Fitting a nanobody to translation initiation factor 1A 1

How do you get a protein to hold on to a surface crowded with charge? At this site on translation initiation factor 1A 1, loops rich in aspartate and glutamate surround a few hydrophobic side chains and some arginines. Charged groups are comfortable in water, so a binder that covers them has to offer something in return. Our binder is a nanobody, and every structure and binding effect we will see comes from computation, with none of it measured.

Here is the target sequence: MSDDENRGSHDLRMPDDDEVFAVVTNMLGANRVTVRCADGNERTARIPGRMQKRIWIREDDVVLVEPWDWQDEKGDITWRYEKSEADQLREEGRIR

And here is the starting nanobody: EVQLVESGGGLVQAGGSLRLSCVASGIDRLSKQMAWYRQPPGNERDWVATIKNDGTTYADSVKGRFTVSRDNAKNTLYLQMNSLEPEDTATYYCWDARFAIWGQGTLVTVSS

Numbering runs sequentially along each chain, without an antibody scheme. At the outset, the binder's Lys32 and Lys52 form salt bridges with the target's Asp18 and Asp72, while its CDR3 loop makes the remaining contacts. Each step alters the best design so far, which we call the reference.

Step 1. Introducing F99Y into the binder's CDR3 lowers its predicted affinity. Phe99 rests against the target's Met14, and its backbone hydrogen-bonds to the target's Arg94. Tyrosine adds just a hydroxyl, yet the variant has no reliable pose, so we cannot see what that group disturbs. The starting design remains the reference.

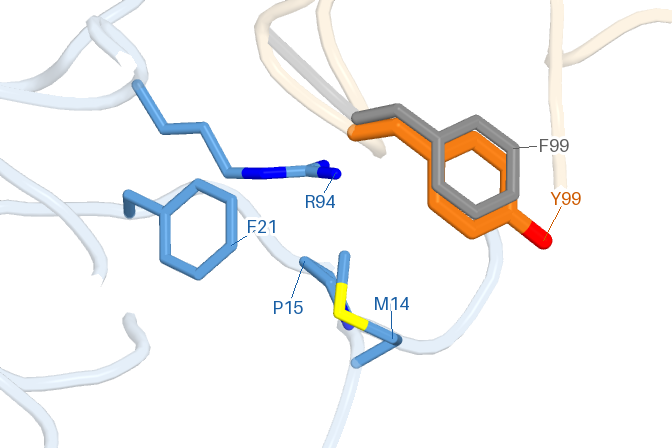
The F99Y change beside target Met14, Pro15, Phe21 and Arg94, with the old side chain gray, the new one orange and target residues blue. Only one of the repeated predictions is pictured each time, with dashes for its possible hydrogen bonds; the text follows the consensus of the predictions, so the two can differ.

Step 2. Under R98D and A100D, both in CDR3, the modelled interface becomes far weaker. The binder's Arg98 forms a salt bridge with target Asp17 and a hydrogen bond to the backbone of Pro15, while its Ala100 touches target Phe21 and Arg94. Reversing the charge next to Asp17 plausibly brings repulsion, but the variant's placement is uncertain and neither change is tested alone here. We keep neither.

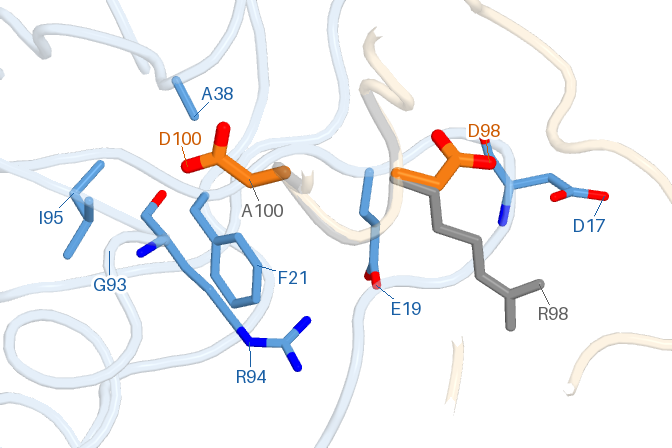
R98D and A100D laid onto the earlier design's pose, near target Asp17, Phe21 and Arg94.

Step 3. Carrying A97F and A100I, the predicted complex appears far less stable than the reference. The binder's Ala97 only grazes target Val20, and Ala100 sits against target Phe21 and Arg94. Two larger side chains may crowd this part of CDR3, though no dependable pose confirms it. Both alanines stay.

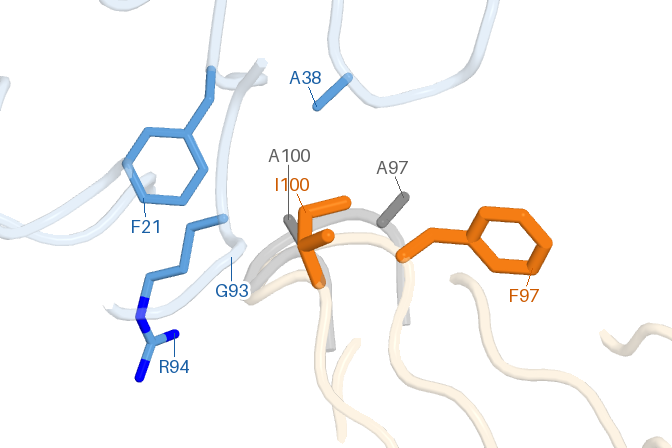
A97F and A100I with target Phe21, Ala38, Gly93 and Arg94.

Step 4. The variant with R29I and S31R, in CDR1, is predicted to bind far less tightly than the reference. The binder's Arg29 has no lasting contact with the target, and Ser31 just brushes target Asp17. Moving a positive charge toward that acid sounds reasonable, but the complex no longer settles into a clear arrangement. The old contacts do not explain the loss, and the pair is dropped.

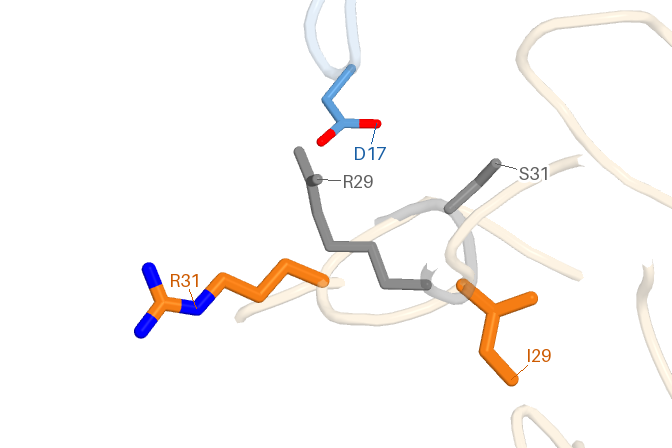
R29I and S31R laid onto the earlier design's pose, beside target Asp17.

Step 5. The computed verdict on R29H with I101N is reduced binding. The binder's Arg29 makes no regular contact, and Ile101, in CDR3, only skims target Arg94. Losing a positive charge or a hydrophobic side chain could matter indirectly, but with the new pose in doubt that is a guess. The reference stands.

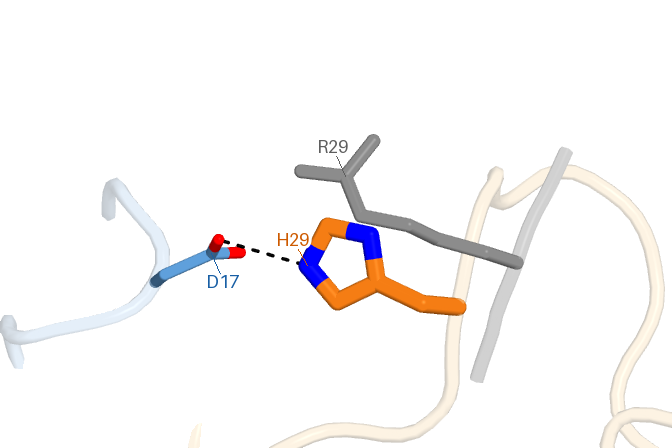
R29H shown with target Asp17.

Step 6. The predicted grip of the A100E variant loosens greatly. The binder's small alanine lies against target Phe21 and Arg94. Glutamate could in principle pair with that arginine, but no trustworthy pose emerges. Perhaps a long, charged side chain fits poorly beside the aromatic ring in this arrangement. We leave it behind.

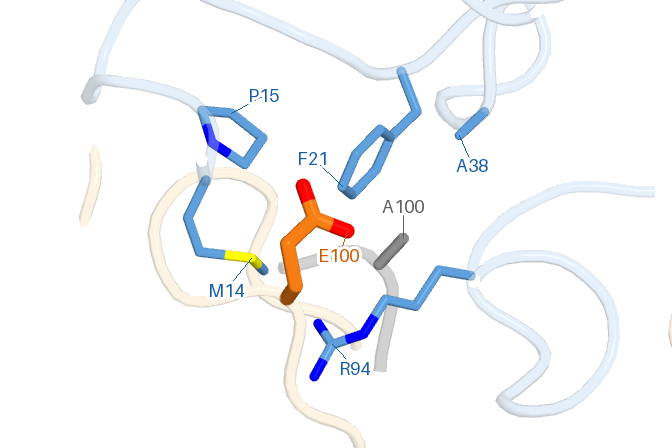
A100E among target Met14, Pro15, Phe21, Ala38 and Arg94.

Step 7. Introducing A100W sharply decreases the binder's predicted affinity. Tryptophan offers target Phe21 and Arg94 a broad ring to stack against, but it needs far more room than the alanine it replaces. Crowding is a reasonable inference, although the variant cannot be placed with confidence. The reference is still our starting design.

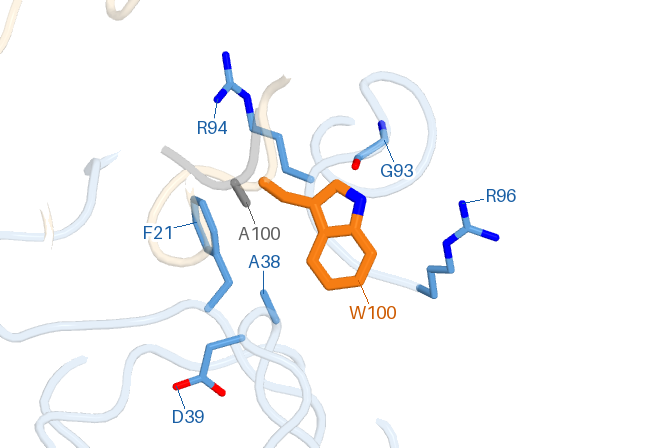
A100W with target Phe21, Ala38, Asp39, Arg94 and Arg96.

Step 8. Under Q33I, in CDR1, the modelled interface becomes stronger. The binder's glutamine hardly reaches target Asp39, whereas isoleucine packs against target Asp18, Asp39 and Pro67. The whole pose shifts. The binder's framework residues Tyr37 and Trp47 gain hydrogen bonds to the backbone of target Ala38 and Asp39, respectively, and Trp47 also meets Gly40. In exchange, the binder's Arg98 lets go of target Pro15 and Asp16. A branched hydrocarbon seems to seat the nanobody better here, and this variant becomes the reference.

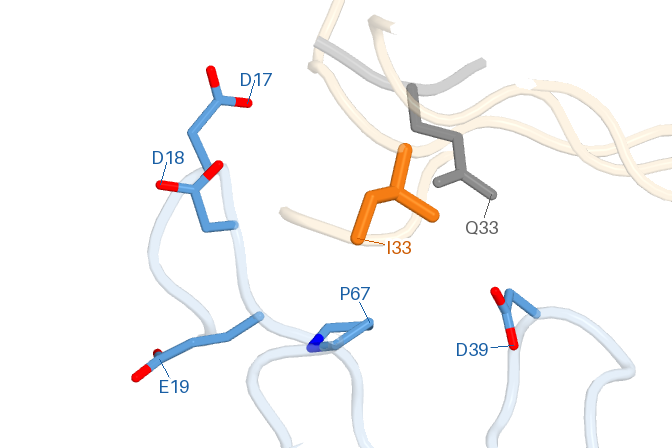
Q33I with target Asp17, Asp18, Glu19, Asp39 and Pro67.

Step 9. Carrying F99Y on this new background, the predicted complex appears far less stable than the reference. Either residue makes the same backbone hydrogen bond to target Arg94. Elsewhere, the binder's Arg98 regains target Asp16 and its Thr57 stops packing against target Asn41. These small shifts hardly account for so large a loss. Phe99 stays.

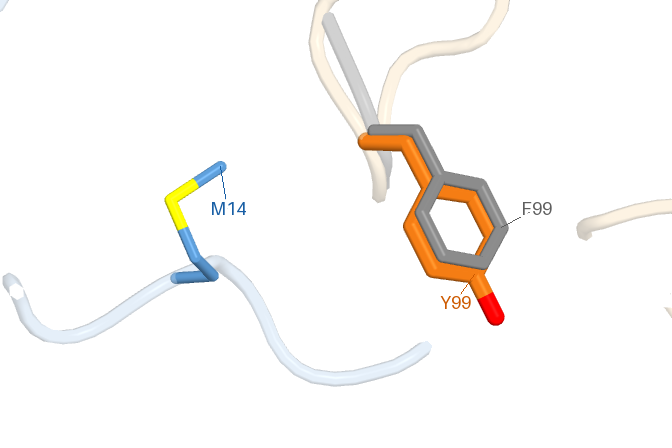
F99Y next to target Met14.

Step 10. With S31H in CDR1 and T57L in CDR2, the complex is expected to hold together far less tightly than the reference. The binder's Ser31 has only a glancing contact with target Asp17, but Thr57 both hydrogen-bonds to and packs against target Asn41. Leucine lacks threonine's hydroxyl, which may be the cost. The pose is unresolved, however, and histidine could share the blame. Neither is kept.

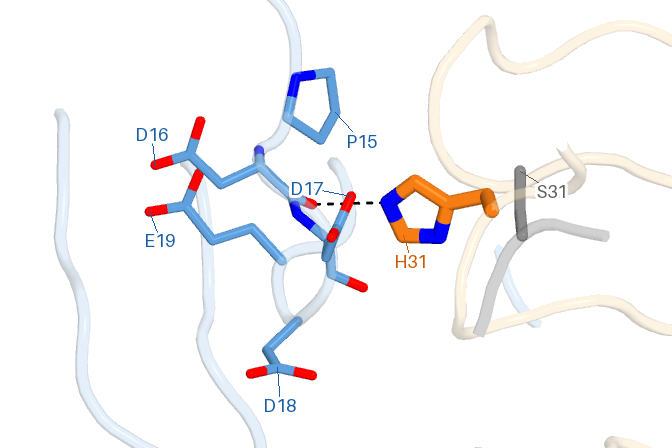
S31H beside the target stretch from Pro15 to Glu19.

Step 11. The computed verdict on F99Y with I101L is greatly reduced binding. The binder's Phe99 contributes its backbone hydrogen bond to target Arg94, and Ile101 has no persistent contact. The variant yields no credible pose. Since tyrosine alone fares badly on this reference, we learn little about leucine, and both are set aside.

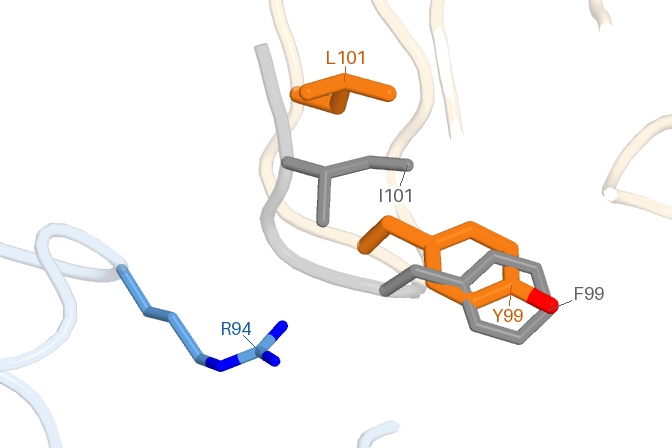
F99Y and I101L near target Arg94.

Step 12. The predicted grip of the K52R variant tightens. In CDR2, the binder's lysine lies against target Pro67 and forms salt bridges with Asp69 and Asp72. Arginine keeps Pro67 and Asp72, gives up Asp69, and adds a hydrogen bond to the backbone of target Trp68. Its broad guanidinium group can donate in several directions, which may outweigh coming close to the target's positive Arg43. The binder's Ile33 also loses target Asp18. We carry K52R forward in the new reference.

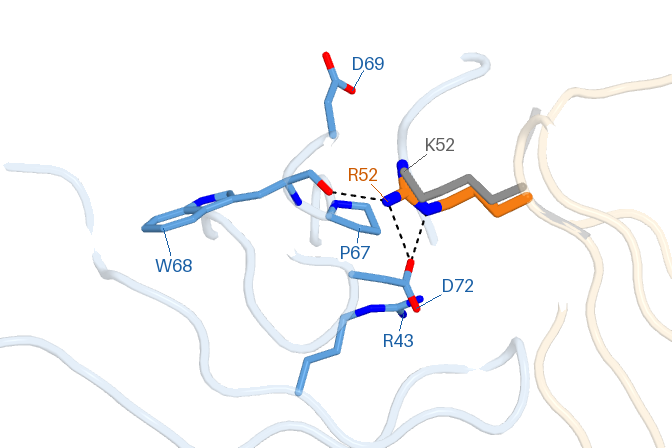
K52R with target Arg43, Pro67, Trp68, Asp69 and Asp72.

Step 13. Introducing F99Y into this reference leaves the predicted affinity about the same. The backbone hydrogen bond to target Arg94 persists, and the hydroxyl finds no partner on the target. Notice that a change costly on earlier backgrounds is tolerated here, for reasons the contacts do not reveal. With nothing gained, we keep phenylalanine.

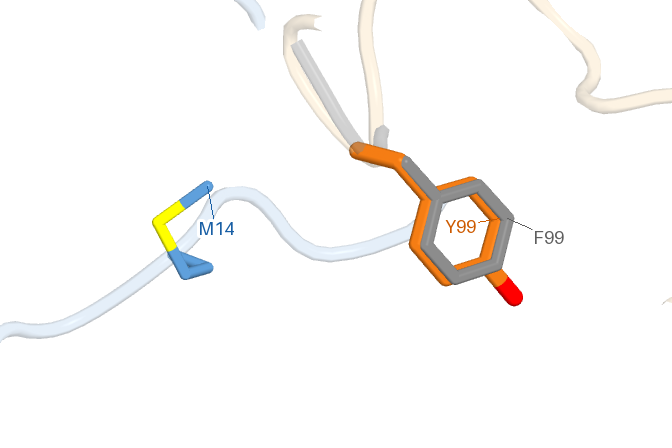
F99Y shown with target Met14.

Step 14. Under G55I and A100V, the modelled interface becomes stronger. In CDR2, the binder's Gly55 has no stable contact, while isoleucine reaches target Asp72. In CDR3, valine keeps alanine's contacts with target Phe21 and Arg94 and adds Met14 and Pro15, although the binder's Phe99 loses its backbone hydrogen bond to Arg94. Both changes add packing, so we cannot divide the credit. Together they enter the reference.

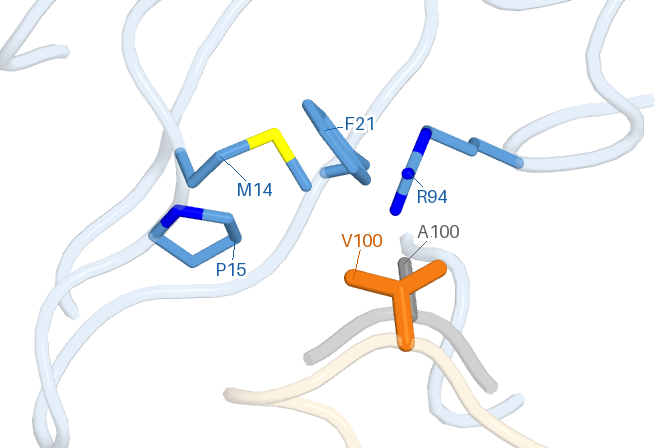
A100V against target Met14, Pro15, Phe21 and Arg94.

Step 15. Carrying R52V and R98H, the predicted complex appears about as stable as the reference. At binder position 52, valine merely packs against target Asp72, giving up arginine's salt bridge, hydrogen bond and Pro67 contact but escaping the like charge of target Arg43. At 98, where arginine only leans on target Asp17, histidine hydrogen-bonds to the backbone of Pro15, Asp16 and Asp17. The binder's Lys32 also gains a salt bridge with target Asp69. Gains and losses appear to cancel, and the reference stays.

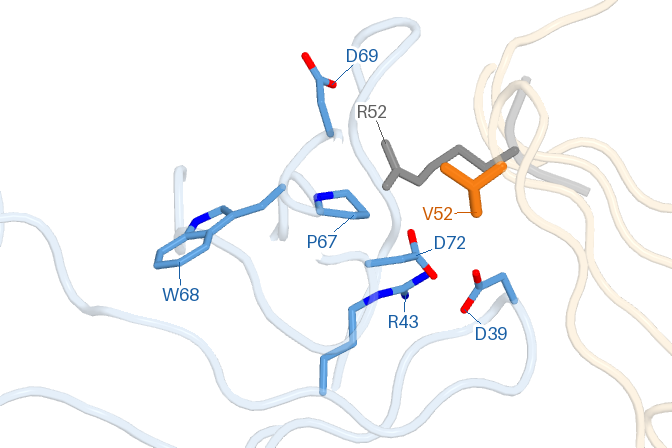
R52V with target Asp39, Arg43, Pro67, Trp68, Asp69 and Asp72.

Step 16. The S31Y variant is predicted to bind less tightly than the reference. Where the binder's serine scarcely meets target Asp17, tyrosine hydrogen-bonds to the backbone of Asp16, Asp17 and Glu19. The binder's Arg98 trades packing on Asp17 for a salt bridge, and Phe99 recovers its bond to target Arg94, but Lys32 loses its backbone hydrogen bond to Asp17. Perhaps a large side chain disturbs how CDR1 meets this loop. More contacts need not mean a better design, and Ser31 stays.

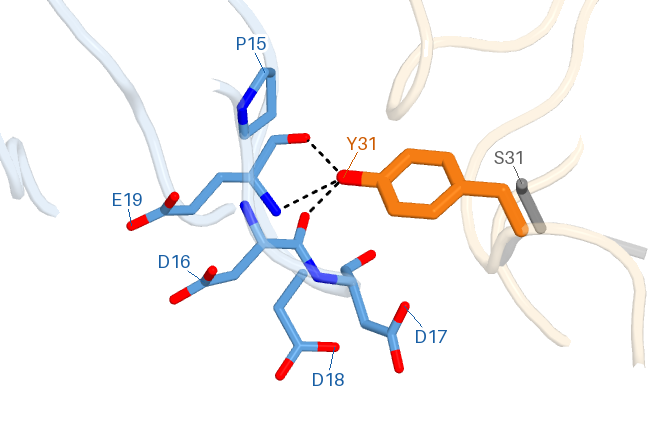
S31Y against target Pro15, Asp16, Asp17, Asp18 and Glu19.

Step 17. The computed verdict on V100D is essentially unchanged binding. Aspartate gives up valine's contacts with target Met14 and Pro15, keeps Phe21 and Arg94, and forms a salt bridge with Arg94. The binder's Trp95 and Trp102 also reach target Arg96. Charge pairing seems to make up for the lost packing, so an acid can fit here on this background. We retain valine.

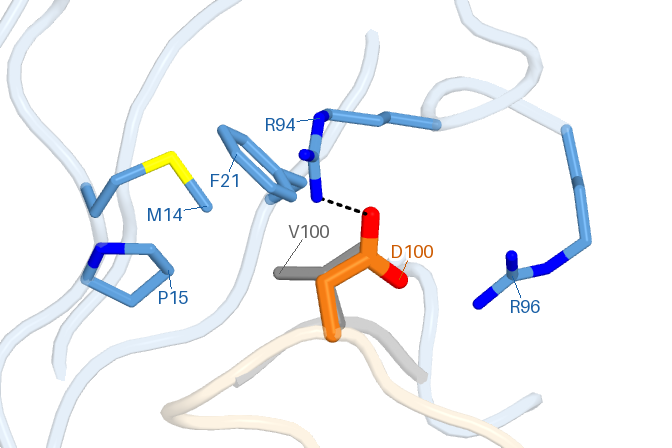
V100D with target Met14, Pro15, Phe21, Arg94 and Arg96.

The best design overall comes from step 14. It carries Q33I, K52R, G55I and A100V, has a confidently modelled interface, and is predicted to bind far better than the start.

Its sequence is: EVQLVESGGGLVQAGGSLRLSCVASGIDRLSKIMAWYRQPPGNERDWVATIRNDITTYADSVKGRFTVSRDNAKNTLYLQMNSLEPEDTATYYCWDARFVIWGQGTLVTVSS

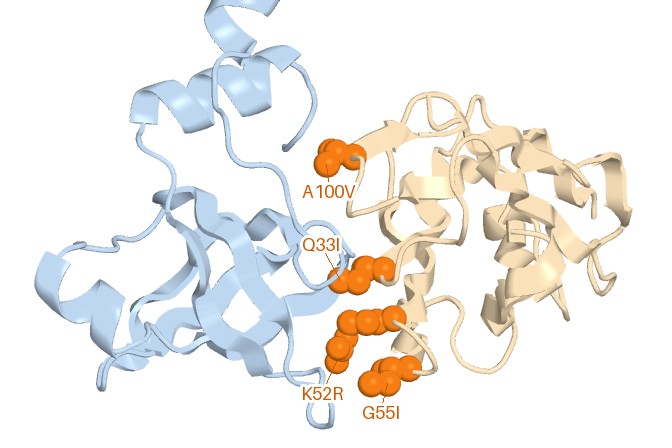
The whole final complex, with the target pale blue, the binder pale orange and side chains that differ from the start as orange spheres.

So what does this target want? The predictions favor a binder centred on the target's Ala38 to Asn41 stretch. The binder's Ile33, Trp47 and Trp95 supply hydrophobic packing there, while Tyr37, Trp47 and Thr50 hydrogen-bond to the target's backbone and Thr57 to its Asn41.

Around that centre, they favor positive side chains with specific partners: the binder's Lys32 at target Asp18, and its Arg52 at target Asp72 and the Trp68 backbone, with Ile55 packing alongside. Binder position 100 suits a compact side chain against target Phe21 and Arg94, either valine or, on the improved background, aspartate.

The predictions argue against tryptophan or glutamate at binder position 100, at least in the starting pose, and against larger residues at 31. They are unfavorable to aspartate at 98 and leucine at 57, though each is seen only with a second change, and tyrosine at 99 never helps. Charged as this surface is, the favored design gains no extra charge, relying instead on closer packing and well-placed hydrogen bonds.